Interviewer: The target, a DUF5666 domain-containing protein from Nitrospirota, offers greasy strand residues flanked by arginines and hydroxyl-bearing loops. How does a 70-residue minibinder satisfy both kinds of chemistry?

The target is MMRRLFGILFFLVLFSPVSWAHEGSAHIMGTVTEIAADHVVVQTTDAKTVTIKTTAKTSYRTTKEASSRDALKVGHRVVAEVTKDATGMTASELRFSSVPPKPGAH

The starting binder is SMEREFERVLRESNGDLRELKEAAIRLFRENPGQDAVILDIIRRVLRRNGFSERIIEEFAHLSFLLVDEQ

Folding the sequences together gives this model.
Amino acid sequence: MMRRLFGILFFLVLFSPVSWAHEGSAHIMGTVTEIAADHVVVQTTDAKTVTIKTTAKTSYRTTKEASSRDALKVGHRVVAEVTKDATGMTASELRFSSVPPKPGAH
Amino acid sequence: SMEREFERVLRESNGDLRELKEAAIRLFRENPGQDAVILDIIRRVLRRNGFSERIIEEFAHLSFLLVDEQ
Repeated sequence: MMRRLFGILFFLVLFSPVSWAHEGSAHIMGTVTEIAADHVVVQTTDAKTVTIKTTAKTSYRTTKEASSRDALKVGHRVVAEVTKDATGMTASELRFSSVPPKPGAH
Repeated sequence: SMEREFERVLRESNGDLRELKEAAIRLFRENPGQDAVILDIIRRVLRRNGFSERIIEEFAHLSFLLVDEQ
């Protein structure tokens, strides 16, 4: 009985178009298209639409200083720091322009 | 030159991120339409001075947010 236990440890390096890891943090860059009580909708710079949950722990900042949710408007450019889990993406921070968005523009 | 200006701020501030971001804001504002050139300068200067890619990426985020503030 001369069977060798043949264990092939196959490391499959998956070529994934998504570079950020499960439960890791990432940044979403885009323009706010909708603001709701518990989320914001952002059209990303590559023209995708993403929904980002917001909570009482979400912080809000402009390019220069701390701000509030009330200052965020539809049409603002935003950079969201998000964490992804099984329920979706949640913002830990939303950074946006220190000027109001122009009417009729993104 | 924009590279010499950014290097001067890095030296004089001892690498303070707040002052470097303020210098970047001035460069973007004073040189409209040159964001890619300015970001290339900032990336090169910060990399050779040991700044992490995470910190360098913050300057790209800043450029994106400042487009509407021109």

Designer: It begins by laying its fourth helix and tail against that surface. All structures and binding effects here are computed, not measured.

Interviewer: The first step is D68E. Binder D68, in the tail, forms a salt bridge with target R77. What does the substitution do?

Designer: It weakens predicted binding. E68 rests against target R77 and S97 without the bridge, so the extra methylene probably misplaces the charge.

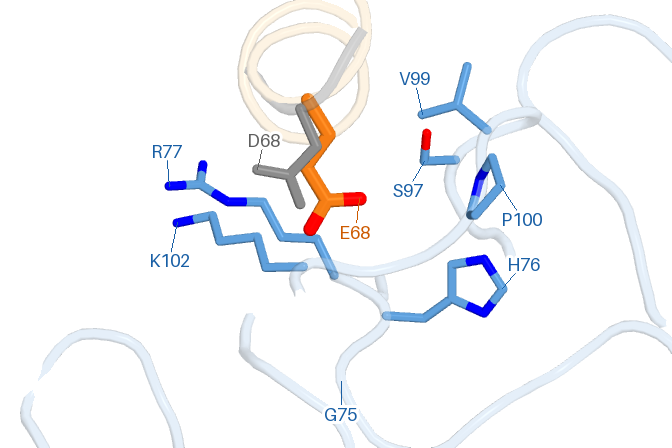
D68E near target R77 and S97, with the old side chain gray, the new one orange and target residues blue. Each close-up shows one of several predicted models, with close polar atoms joined by dashes; the text counts only contacts that most of the models share.

Interviewer: Next is H61S/F64I/V67Q, in the fourth helix. H61 touches target H27, M29 and V79; F64 covers target M29, G30, T45, R77 and V79; V67 meets target R77. Is weaker binding predicted?

Designer: Yes, predicted binding is much weaker, and no reliable pose emerges. Removing two rings may strip away too much contact surface, though no single substitution can be blamed.

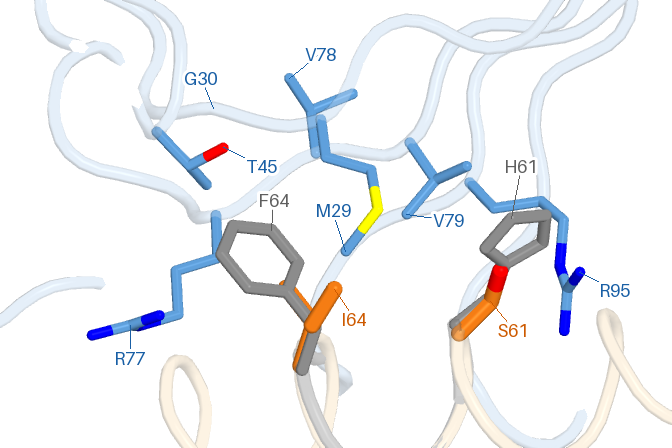
F64I and H61S laid onto the earlier pose, near target M29, T45 and V79.

Interviewer: Binder L65 nestles among target T63, R77, V78, V79, R95 and F96. Does L65M enhance predicted affinity?

Designer: No, predicted affinity falls. Methionine misses target R77 and V78, while binder F64 loses target V79 and binder E69 its hydrogen bonds to target S98. Branched leucine seems to fit better.

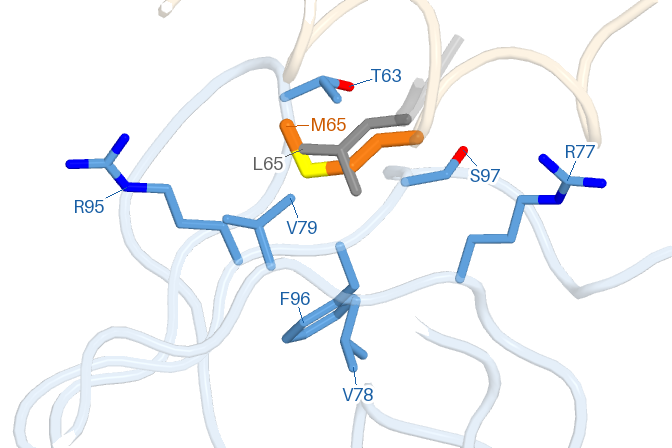
L65M among target T63, V79, R95 and F96.

Interviewer: The tail's E69 hydrogen-bonds to target T63, S97 and S98, including the S98 backbone, and touches target V99. Is E69D good or bad for modelled binding?

Designer: Bad; predicted binding drops. D69 keeps only the S97 bond and V99 contact. The charge is unchanged, so reach probably matters.

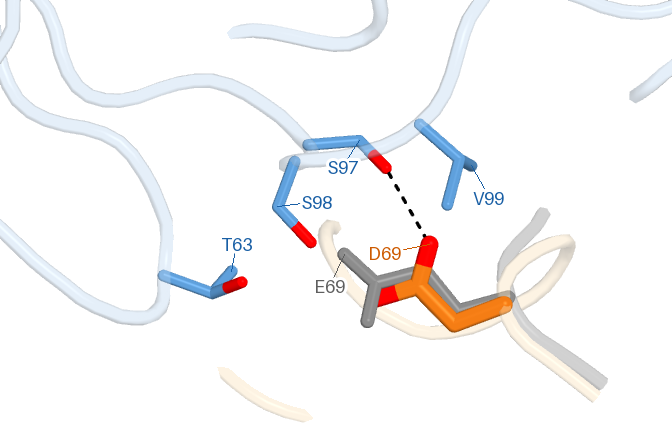
E69D beside target T63, S97, S98 and V99.

Interviewer: What does F64T/V67Y do? F64 lies over the target's M29 patch, and V67 against target R77.

Designer: It sharply weakens predicted binding, leaving the placement uncertain. A ring at 67 apparently cannot replace the one at 64, and both new residues suit a helix less than ideally.

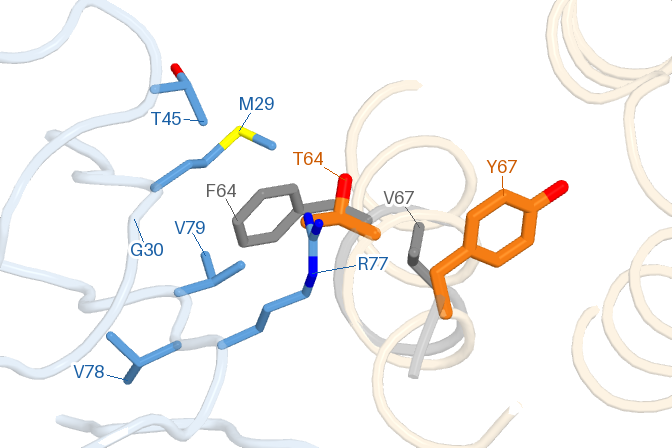
F64T and V67Y laid onto the earlier pose, near target M29, T45 and R77.

Interviewer: F64Y/L65Q/D68V alters the ring over target M29, the leucine against target V79 and F96, and the bridge to target R77. Is predicted binding weaker?

Designer: Yes, it is predicted to be far weaker, with no dependable pose. Adding polar groups to a greasy contact and removing the bridging charge could each contribute.

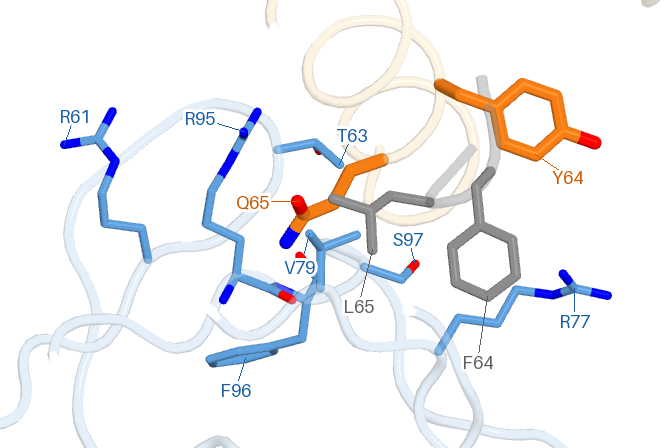
F64Y and L65Q laid onto the earlier pose, near target R77, V79 and F96.

Interviewer: H61F/D68E/E69Y changes the histidine on target H27, M29 and V79, the bridge to target R77, and the bonds to target T63, S97 and S98. Is computed affinity enhanced?

Designer: Yes, in the prediction, and this becomes the current lead. The pose shifts. F61 keeps histidine's partners, E68 touches target V99, and Y69 hydrogen-bonds to target R77. In the binder's third helix, D35 now bridges to target R77 and touches T45, and L39 gains target M29. Binder F64 loses target V79, and L65 loses target R77. Phenylalanine may suit the greasy patch better, but this step cannot assign credit.

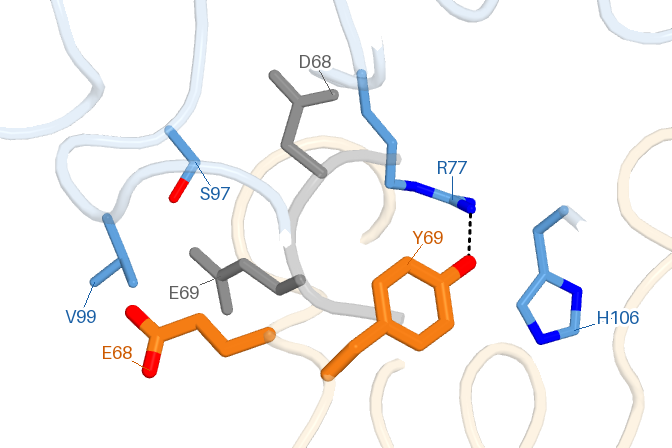
E69Y and D68E near target R77, S97 and V99, with the old binder laid onto the new pose.

Interviewer: Binder L39 now sits against target M29 and T45. Does L39M help or hurt?

Designer: It hurts; predicted binding drops steeply. M39 keeps M29 but loses T45. Leucine's branch may brace this edge, though one lost contact hardly explains so large a fall.

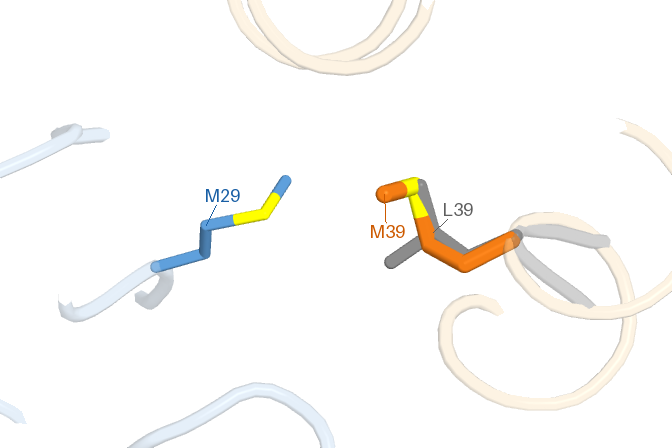
L39M beside target M29, with the old binder laid onto the new pose.

Interviewer: F61 rests on target H27, M29 and V79, F64 spans target M29 to R77, and Y69 bonds to target R77. What does F61W/F64D/Y69Q do?

Designer: Predicted binding is much weaker, and the pose is unresolved. Burying aspartate against a greasy surface is probably costly, and tryptophan may crowd its neighbours.

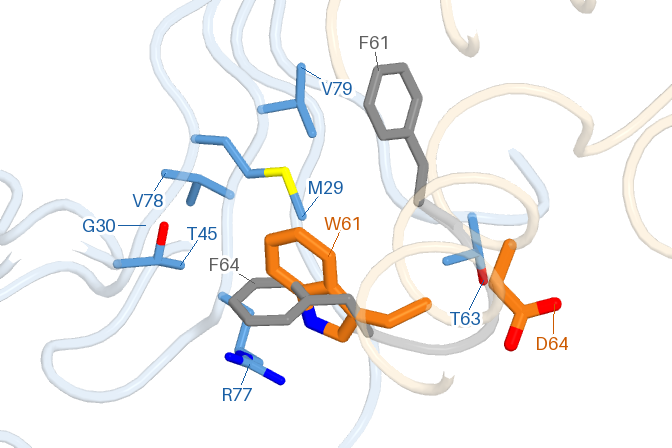
F61W and F64D near target M29, T45, R77 and V79.

Interviewer: F61H/E68D restores two starting residues, where F61 meets the target's M29 patch and E68 touches target V99. Is this variant predicted to bind less well than the current lead?

Designer: Yes, modelled binding is considerably weaker, with no trustworthy pose. This is simply the starting binder with E69Y, so tyrosine alone does not appear to explain the earlier gain.

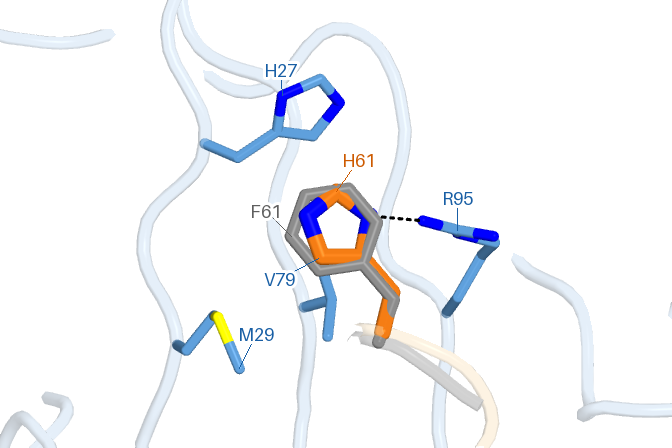
F61H near target H27, M29, V79 and R95.

Interviewer: Binder Y69 hydrogen-bonds to target R77. Does Y69E enhance predicted affinity over the current lead?

Designer: Yes, predicted affinity rises, and we carry it forward. E69 recovers its bonds to target T63, S97 and S98, and binder L65 regains target R77. A carboxylate seems well matched to those hydroxyls and backbone. This design also differs from the lower-ranked D68E variant only by H61F, which isolates a benefit from phenylalanine.

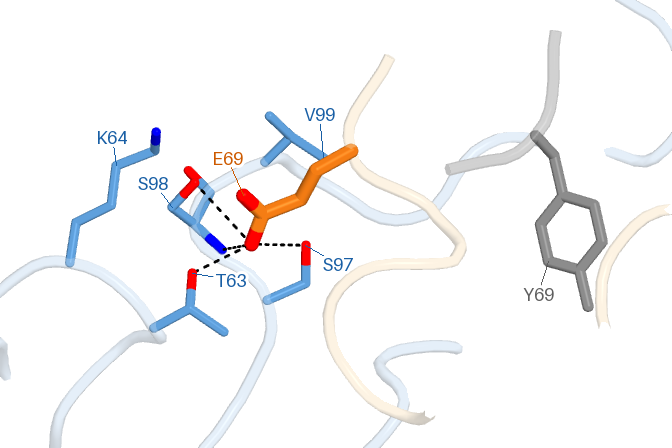
Y69E near target T63, S97 and S98, with the old binder laid onto the new pose.

Interviewer: Is A36H/F64Q/E68L good or bad for modelled binding? A36, in the third helix, grazes target T45 and D46, F64 covers the target's M29 patch, and E68 brushes target R77, S97 and V99.

Designer: Bad; predicted binding falls heavily, and no clear pose forms. Losing F64 is the likeliest cause, since the other two contribute little contact, although histidine could crowd the edge.

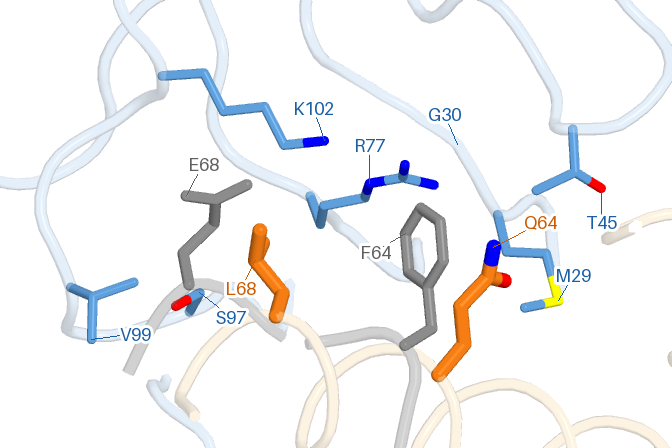
F64Q and E68L near target M29, T45, R77 and S97.

Interviewer: L62 currently has no consistent target partner, L65 sits against target V79 and F96, and E69 bonds to target T63, S97 and S98. What does L62R/L65Q/E69W do?

Designer: It greatly weakens predicted binding, with no settled placement. Two well-connected residues go at once, and the new arginine might be repelled by target R95.

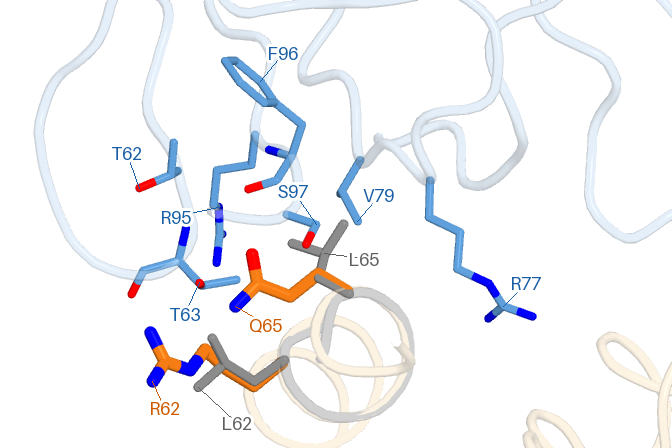
L65Q and L62R laid onto the earlier pose, near target T63, R95 and F96.

Interviewer: With A36G/F64L/E68F, we change light contacts near target T45 and S97, plus the ring over target M29. Is binding predicted to weaken?

Designer: Yes, predicted binding falls by a wide margin, and the pose is again uncertain. Leucine may not reproduce a flat ring's coverage, but glycine could also loosen the helix.

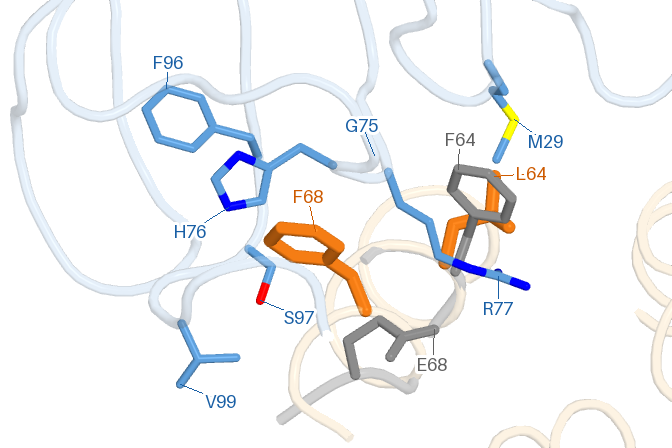
E68F and F64L laid onto the earlier pose, near target M29, R77 and S97.

Interviewer: A36 skims target T45 and D46, while E69 bonds to target T63, S97 and S98. Does A36G/E69K enhance computed affinity?

Designer: No, predicted affinity is diminished. G36 still grazes T45, but K69 finds no lasting partner. Lysine cannot accept those hydrogen bonds, which probably matters, though glycine's share is unknown.

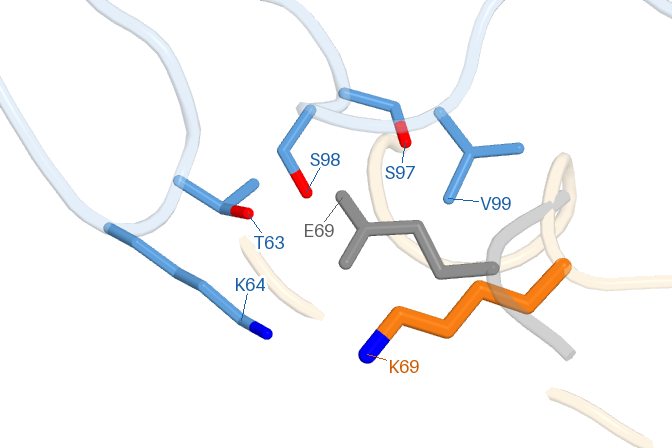
E69K near target T63, K64, S97 and S98.

Interviewer: Does L62Q/E68D help or hurt? L62 lacks a regular target contact, and E68 only brushes target R77, S97 and V99.

Designer: It helps; predicted affinity rises, making this the current lead. D68 restores the salt bridge to target R77, and Q62 lightly touches target T63 and R95. The bridge is a plausible cause, echoing the first step, but glutamine's effect is not separated.

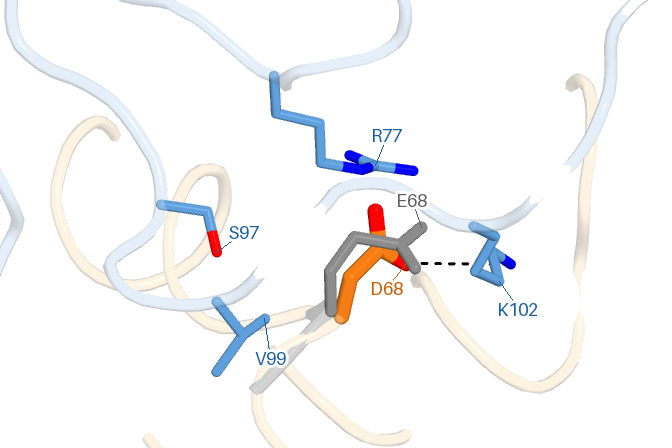
E68D beside target R77, S97 and V99.

Interviewer: Which design comes out best overall?

Designer: That one, with far better predicted binding than the start and a confidently modelled interface. Its net change is just H61F/L62Q.

Its sequence is SMEREFERVLRESNGDLRELKEAAIRLFRENPGQDAVILDIIRRVLRRNGFSERIIEEFAFQSFLLVDEQ

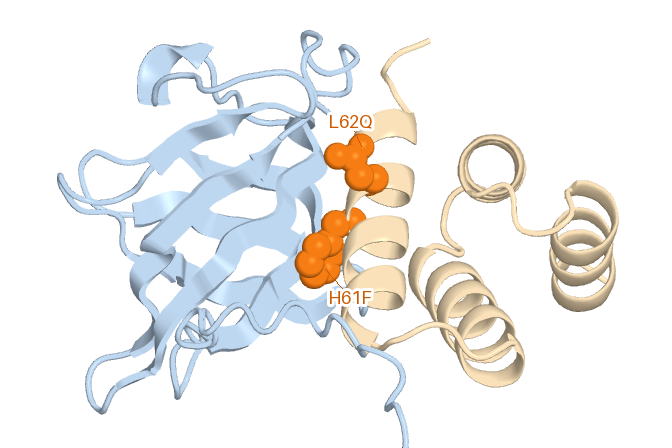
The final complex, target pale blue and binder pale orange, with side chains that differ from the start as orange spheres.

Interviewer: So what does this target want from a binder?

Designer: The predictions favor a hydrophobic centre: phenylalanine at binder 61 on target H27, M29 and V79, leucine at 65 against target V79 and F96, and leucine at 39 on target M29 and T45. They also favor keeping F64, though it is only ever replaced alongside other residues.

Around that centre, they favor acids of the proper length: short aspartate at 68 for target R77, and longer glutamate at 69 for target T63, S97 and S98. Binder D35 and E58 add modelled bridges to target R77 and R95, respectively. The predictions argue against methionine for either leucine, small or polar residues in the centre, and a shorter, bulkier or positive side chain at 69.